The target was a FAS1 domain-containing protein from fabids.

Target sequence: MGLQHLFMILFLFGFAKSQPTIHPFNHTDLQAAIGDMRARSFYGFAMLLQMLNGTSQPSRELTYLMPGDRELSASAMSADEIEDFLLSHAILMPLYFNDLSHFPTGTLVPSGMDSRMIRIHNRGRGDYFVNNAQIVSVNVCLNSVIKCHGVDAIIEYD

Starting minibinder sequence: METEEERQKRIGRKLFRKLLIDVADMGRKGIPKSVIDIAIDEESGKFPPMMHKYVRRTREAMLAL

Predicted starting complex, target first:
Amino acid sequence: MGLQHLFMILFLFGFAKSQPTIHPFNHTDLQAAIGDMRARSFYGFAMLLQMLNGTSQPSRELTYLMPGDRELSASAMSADEIEDFLLSHAILMPLYFNDLSHFPTGTLVPSGMDSRMIRIHNRGRGDYFVNNAQIVSVNVCLNSVIKCHGVDAIIEYD
Amino acid sequence: METEEERQKRIGRKLFRKLLIDVADMGRKGIPKSVIDIAIDEESGKFPPMMHKYVRRTREAMLAL
């Protein structure tokens, strides 16, 4: 359980000059999703989201479709394309993996890219595709209204 | 013929991709953040000045992770 290290560190290093004031503010659901992404070894995607945390933080519930670190290493993305990359890997509605069974195959859903849609294909046997990419790690984000799934490729649009 | 702007973007894509993946790989291997931070400092000298803001953002993201 990863939480023991955090609590143990805080307790053992009681040299913090004061107890942090626990504001009644909720932590951002984005940070909870990033934590889940890191725990499931989606480090590259989590870092990309952290790089935009202060400027382009999502204001709504959505679903991220995350290439793994290997797929990201093969990408042609530049540093000035991070926001567009994240928008192109988002569906503008919160979807658990099982929710996909409620869409007829070929259904178009809004992406984070303005005026662009993601097509959801059911290839049978629980094999779901978003455009060209297959969903291969389901329900990675469990602690947030932001949902996320791992995909086996960078998502491409026609 | 590639313009200078096009060349700088091409080089920048390679540098950013390498930085992101190397830092993520170190984190995945459990390397302490303080050691990763030192590694980023040592690699930052290889980046042209136009990339220094992205090096800083990557470091900040890694430390927040």
């Amino acid at each position: 359980m990863g939480l023991q290290h955090l609590f143990m560190i805080l307790f053992l290093f009681g040299f913090a000059k004061s107890q942090p004031t626990i504001h009644p503010f909720n932590h951002t659901d984005l940070q909870a999703a990033i934590g889940d992404m890191r725990a499931r070894s989606f480090y590259g995607f989590a870092m990309l989201l952290q790089m935009l945390n202060g400027t382009s933080q999502p204001s709504r519930e959505l679903t991220y479709l995350m290439p793994g670190d290997r797929e990201l290493s093969a990408s042609a993305m530049s540093a000035d394309e991070i926001e567009d990359f994240l928008l192109s890997h988002a569906i503008l509605m919160p979807l658990y993996f099982n929710d996909l069974s409620h869409f007829p195959t070929g259904t178009l859903v809004p992406s984070g890219m303005d005026s662009r849609m993601i097509r959801i294909h059911n290839r049978g046997r629980g094999d779901y595709f978003v455009n060209n990419a297959q969903i291969v790690s389901v329900n990675v984000c469990l602690n947030s209204v932001i949902k996320c799934h791992g995909v086996d490729a960078i998502i491409e649009y026609d | 013929m590639e313009t200078e702007e096009e060349r700088q973007k091409r080089i920048g894509r390679k540098l950013f991709r390498k930085l992101l993946i190397d830092v993520a790989d170190m984190g995945r291997k459990g390397i302490p953040k303080s050691v990763i931070d030192i590694a980023i400092d040592e690699e930052s000298g290889k980046f042209p000045p136009m990339m220094h803001k992205y090096v800083r953002r990557t470091r900040e993201a890694m430390l927040a992770l």

All structures and outcomes described here were predicted by computer, and none was measured in an experiment.

The first variant carried A24Y, in helix 1 of the binder, and was predicted to bind more weakly than the starting design. Ala24 had rested against the target's Tyr43. With tyrosine in its place, the binder could not be positioned reliably, so there were no new contacts to interpret. A plausible reading was that a space suited to a methyl group could not take an aromatic ring. The starting design remained the current lead.

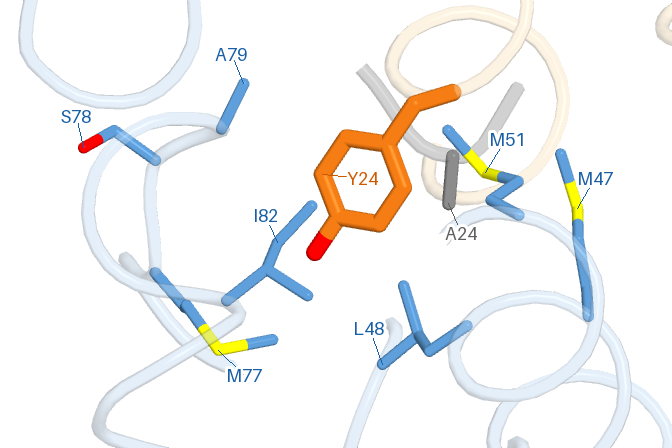
The A24Y mutation, with the old side chain in gray, the new one in orange and target residues, including Met47, Leu48 and Met51, in blue. Only one of the repeated predictions is pictured each time, with dashes for its possible hydrogen bonds; the discussion ignores those that don't recur across predictions.

With F16L, also in helix 1, predicted affinity fell. The binder's Phe16 had lain against Met51, Ser78, Ala79 and Ile82 of the target, a largely nonpolar patch, whereas the variant had no well-defined binding mode. Leucine kept the hydrophobic character but probably lacked the reach and broad face of the ring.

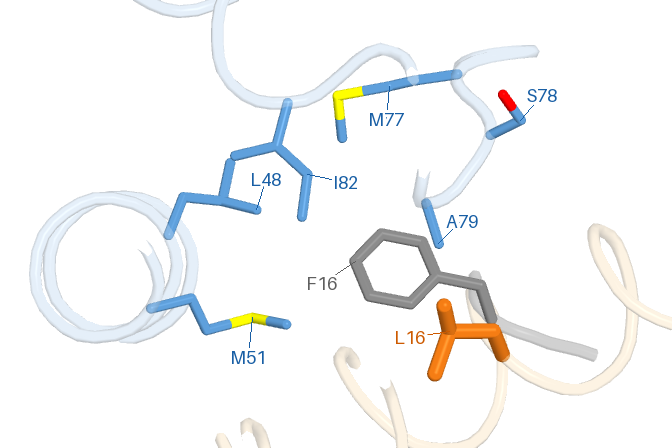
F16L overlaid on the starting design's pose, near target residues including Met51, Ala79 and Ile82.

The helix 1 mutation G27S was predicted to be deleterious. The binder's Gly27 had only grazed the target's Tyr43, and the serine variant gave no trustworthy complex. One possibility was that a hydroxyl beside this aromatic ring gave up contact with water and gained little in return.

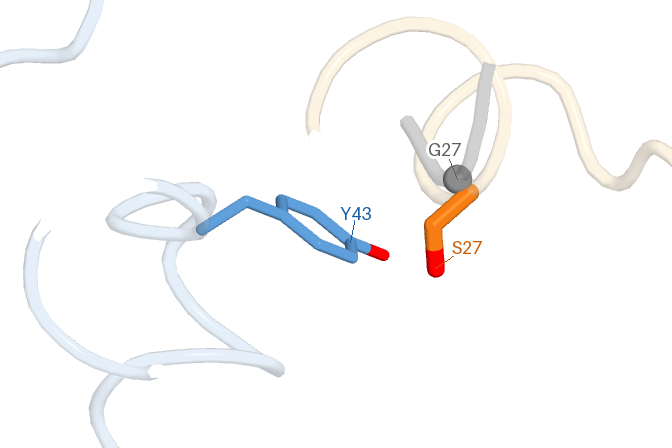
G27S superimposed on the starting design's pose, beside the target's Tyr43.

The variant with T58L, in helix 3, was predicted to bind much more tightly. Thr58 had made only glancing contact with the target's Met47 and Met51, while Leu58 settled against Met51. Elsewhere, the binder's Tyr54 gained contact with target Asp80, and its Ala64 with target Gln50. Exchanging a short, partly polar side chain for a longer hydrocarbon probably covered the methionine surface better. This variant became the current lead.

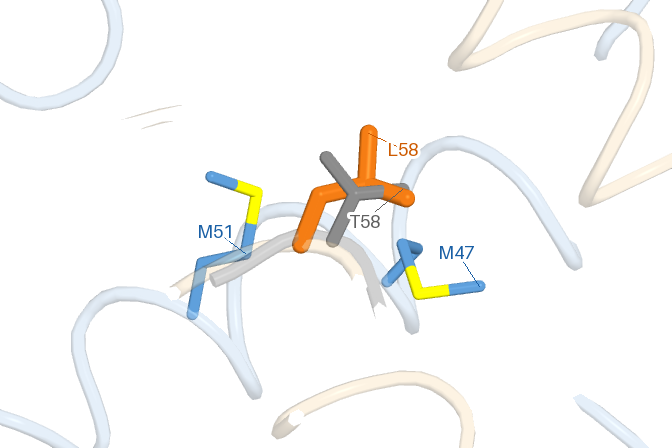
T58L with the target's Met47 and Met51.

On that background, R28L in helix 1 made predicted affinity fall sharply. The binder's Arg28 had both leaned on the target's Tyr43 and formed a salt bridge with its Asp69, a combination allowed by arginine's long stem and charged tip. Leucine could not pair with the aspartate, which may have contributed, but the variant's placement was too uncertain to tell.

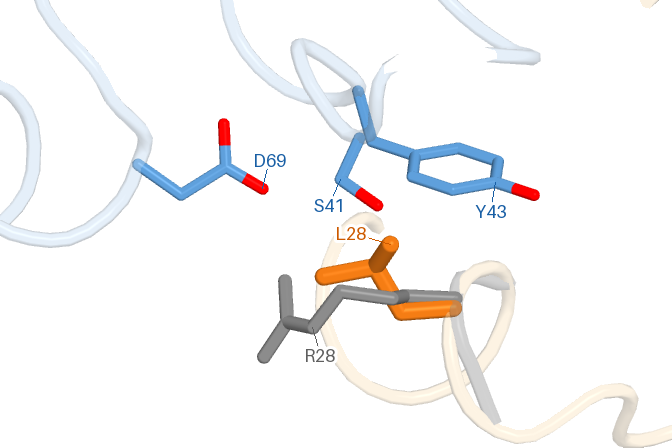
R28L laid over the current lead's pose, with target residues Ser41, Tyr43 and Asp69.

R17A, in helix 1, gave a variant predicted to bind more weakly than the current lead. Arg17 had donated a hydrogen bond to the backbone of the target's Ser75, a residue that alanine scarcely reached. The binder also lost the salt bridge from Arg28 to target Asp69 and the contact of Ala64 with target Gln50, suggesting that Arg17 helped to seat the binder as a whole.

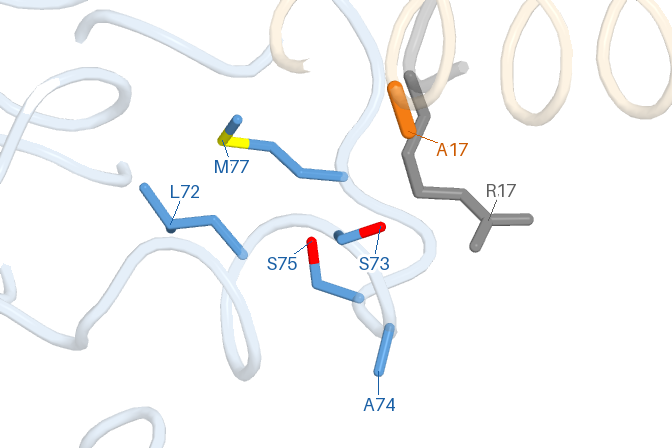
R17A with nearby target residues, including Leu72, Ser75 and Met77.

Back at binder position 28, R28I was predicted to be deleterious. Isoleucine kept the contact with the target's Tyr43 and added one with its Ser41, and the binder's Leu65 now reached Tyr43 too. However, the salt bridge to target Asp69 was gone. Since both nonpolar replacements had fared worse than arginine, its charge or length seemed more valuable here than additional packing.

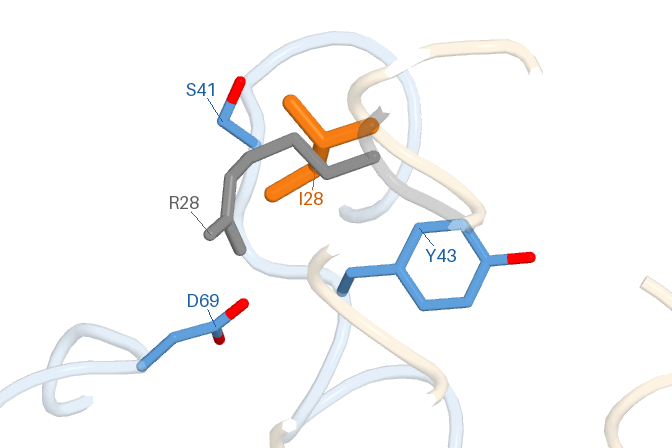
R28I among the target's Ser41, Tyr43 and Asp69.

Predicted affinity fell steeply with A61G, in helix 3. In the current lead, Ala61 had nestled against the target's Gln50 and Met51, and no dependable arrangement emerged for the glycine variant. Glycine removed the methyl group and made the backbone more flexible, so poorer packing and a less stable helix were both reasonable explanations.

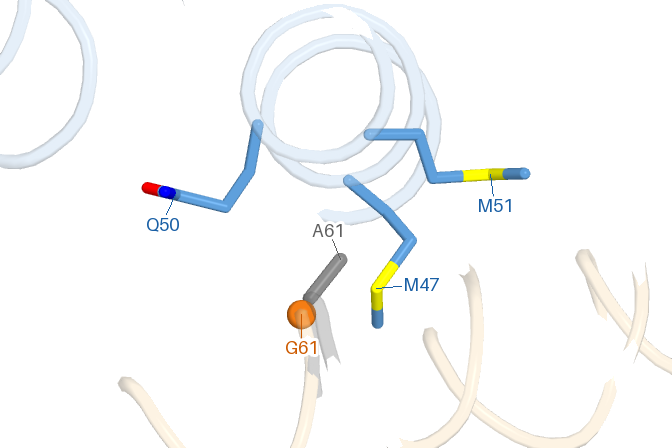
A61G placed on the current lead's pose, next to target residues Met47, Gln50 and Met51.

The L58K variant, altered in helix 3, was predicted to bind far more weakly. It replaced the leucine that had covered the target's Met51, and the binder no longer had a clear position on the target. Lysine had ample length, but burying its charge would be costly. Taken together, threonine, leucine and lysine suggested that this site needed nonpolar bulk.

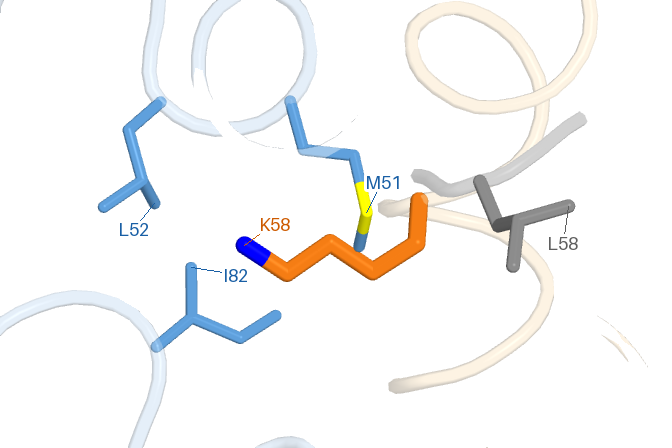
L58K overlaid on the current lead's pose, with the target's Met51, Leu52 and Ile82.

In helix 1, F16I was predicted to be strongly deleterious. Phe16 of the current lead had touched the target's Met51, Ala79 and Ile82, but the isoleucine variant could not be placed with confidence. Isoleucine, shorter and branched close to the backbone, probably could not span the patch that the ring had covered.

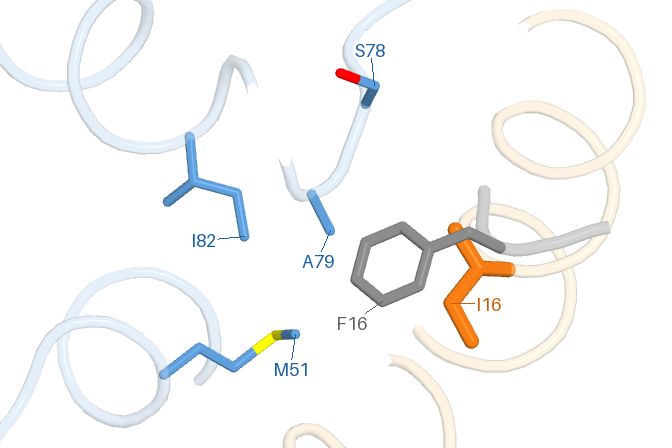
F16I with target residues Met51, Ser78, Ala79 and Ile82.

When R57V was introduced into helix 3, predicted affinity fell a long way. In the current lead, Arg57 had hydrogen-bonded to the backbone of the target's Met51. The variant yielded no reliable complex, but valine's side chain could not have made that bond. Its modest tendency to form helices may have added to the cost.

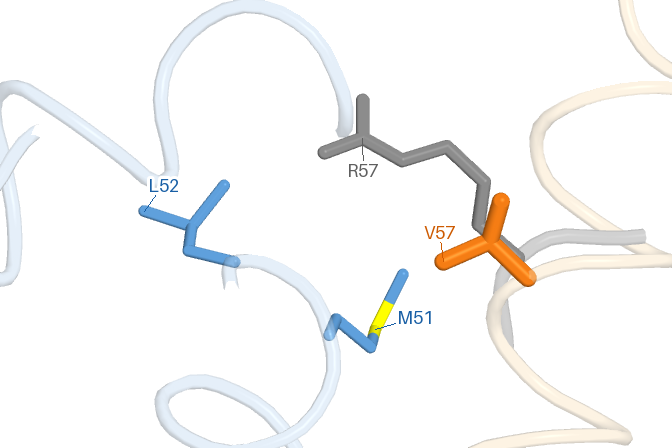
R57V beside the target's Met51 and Leu52.

F16M produced a variant predicted to bind much more weakly. Where the helix 1 phenylalanine had met the target's Met51, Ala79 and Ile82, methionine held no consistent contact, and the binder's Tyr54 also parted from target Asp80. Leucine, isoleucine and methionine had now all fallen short, implying that hydrophobicity alone was insufficient and that the ring's size and rigid, flat shape mattered.

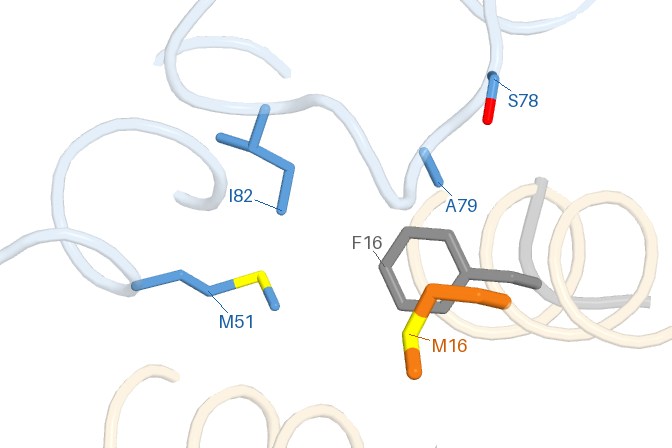
F16M shown with Met51, Ser78, Ala79 and Ile82 of the target.

The helix 1 mutation A24N was predicted to be highly deleterious. Asparagine still lay against the target's Tyr43, as alanine had, but contacts disappeared elsewhere. The binder's Ile21 left target Leu72, its Ala64 left target Gln50, and the backbone of its Leu65 lost a hydrogen bond to target Arg38. As with tyrosine, a larger residue may have been hard to accommodate, nudging the binder out of alignment.

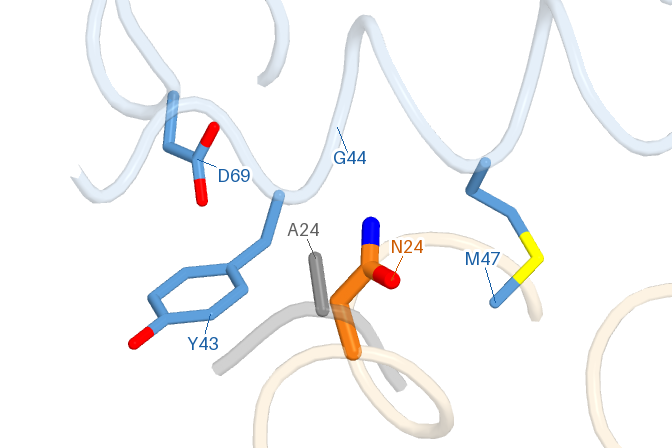
A24N with target residues Tyr43, Gly44, Met47 and Asp69.

For G27N, in helix 1, predicted affinity fell. Glycine had just brushed the target's Tyr43, whereas asparagine formed a hydrogen bond to its Arg38. Meanwhile, the binder lost the Leu65 backbone bond to that same arginine, the Arg28 salt bridge to target Asp69 and the Ala64 contact with target Gln50. The new hydrogen bond apparently did not repay these losses, which illustrated why a mutation had to be judged across the whole interface.

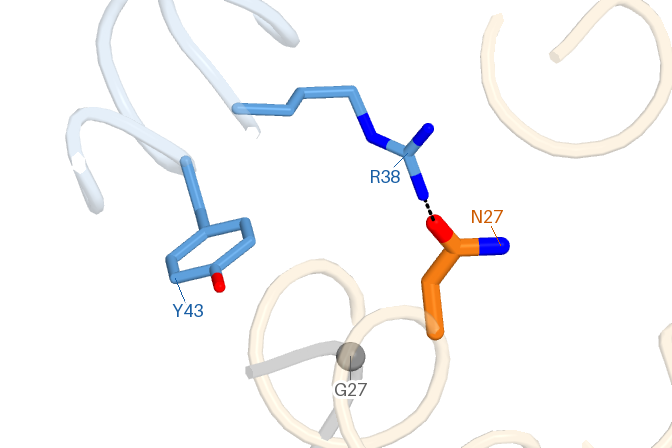
G27N with the target's Arg38 and Tyr43.

At the same position, G27L made predicted affinity rise sharply. Leucine turned glycine's marginal contact into packing against the target's Tyr43 and Met47. The binder's Ala24 also gained contact with target Asp69, although its Ala61 drew away from target Met51 and its Ala64 from target Gln50. Glycine had seemingly left a hydrophobic gap, which polar serine and asparagine suited poorly and leucine filled well. This variant, carrying T58L and G27L, became the current lead.

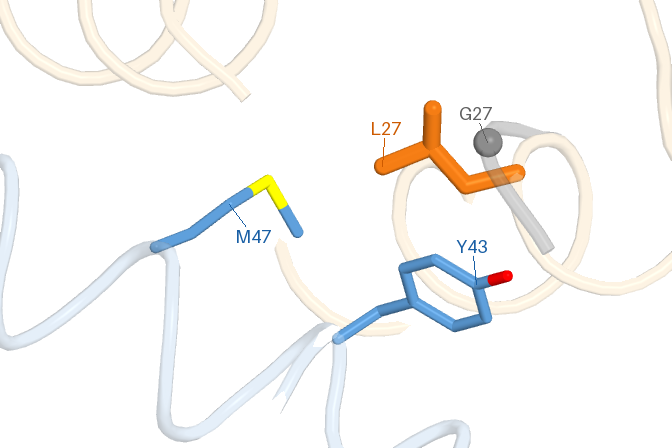
G27L with the target's Tyr43 and Met47.

The variant adding R13N, earlier in helix 1, was predicted to bind more tightly. Arg13 had simply rested on the target's Ser78. Asparagine kept that contact and formed hydrogen bonds to Ser78 and to the backbone of target Ala79. One turn along the helix, the binder's Arg17 gained packing against the target's Ala76 and Met77, plus a hydrogen bond to the Met77 backbone. The compact amide probably matched the polar groups of this target loop and allowed a closer fit. R13N was carried forward into the current lead.

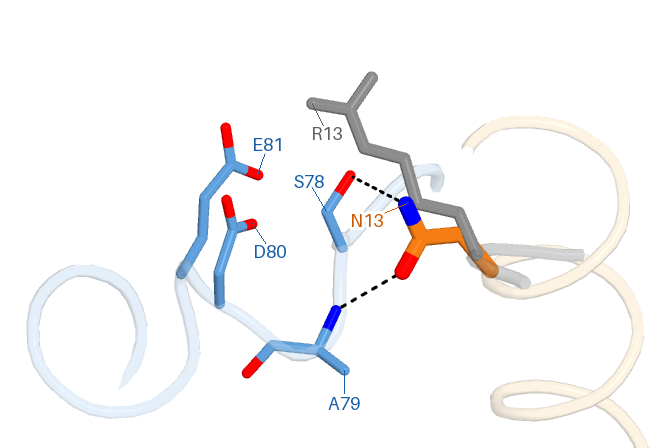
R13N alongside target residues Ser78, Ala79, Asp80 and Glu81.

I38R, in helix 2 of the binder, was predicted to be roughly neutral. Neither isoleucine nor arginine made lasting contact with the target, which probably explained why so large a chemical change mattered so little. The mutation was not kept.

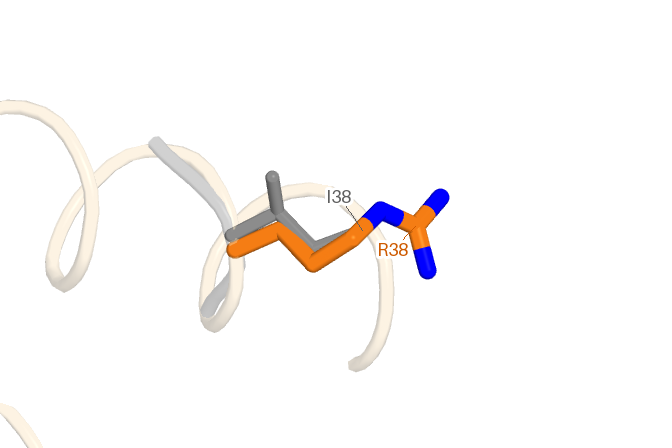
I38R in the binder, with no target residue near enough to be drawn.

The best design overall combined R13N, G27L and T58L. It had a confidently modelled interface and was predicted to bind far more tightly than the starting design.

Final sequence: METEEERQKRIGNKLFRKLLIDVADMLRKGIPKSVIDIAIDEESGKFPPMMHKYVRRLREAMLAL

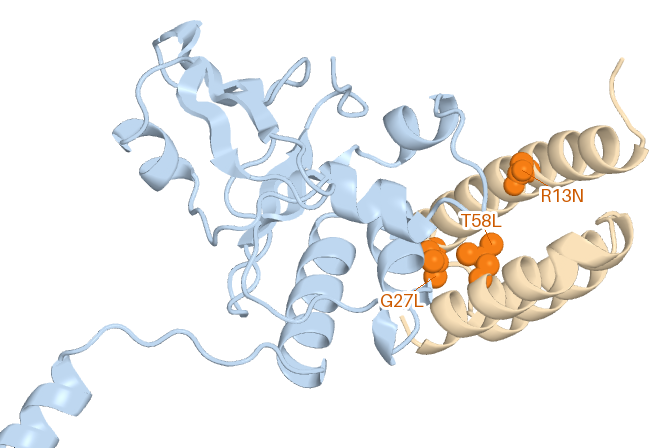
The whole final complex, with the target in pale blue, the binder in pale orange and the side chains changed by R13N, G27L and T58L as orange spheres.

The predictions favored a binder whose helices 1 and 3 covered the target's nonpolar surface around Tyr43, Met47 and Met51. On the binder, that meant leucines at positions 27 and 58, the phenylalanine ring at 16, and small alanines at 24 and 61. The binder's Leu20, Ile21, Val23, Tyr54 and Leu65 also lay against the target, although no mutation tested them.

Around this core, the predictions favored polar side chains able to reach the target's backbone: binder Asn13 and Arg17 along the target loop from Ser75 to Ala79, and binder Arg57 at target Met51. Arginine was also preferred at binder position 28, though in the final complex it lay against target Tyr43 without the earlier salt bridge, leaving the importance of its charge uncertain. The binder changes to avoid, by these predictions, were aliphatic substitutes at position 16, larger residues at 24, polar side chains at 27 or 58, glycine at 61, and nonpolar replacements for the arginines at 17, 28 and 57.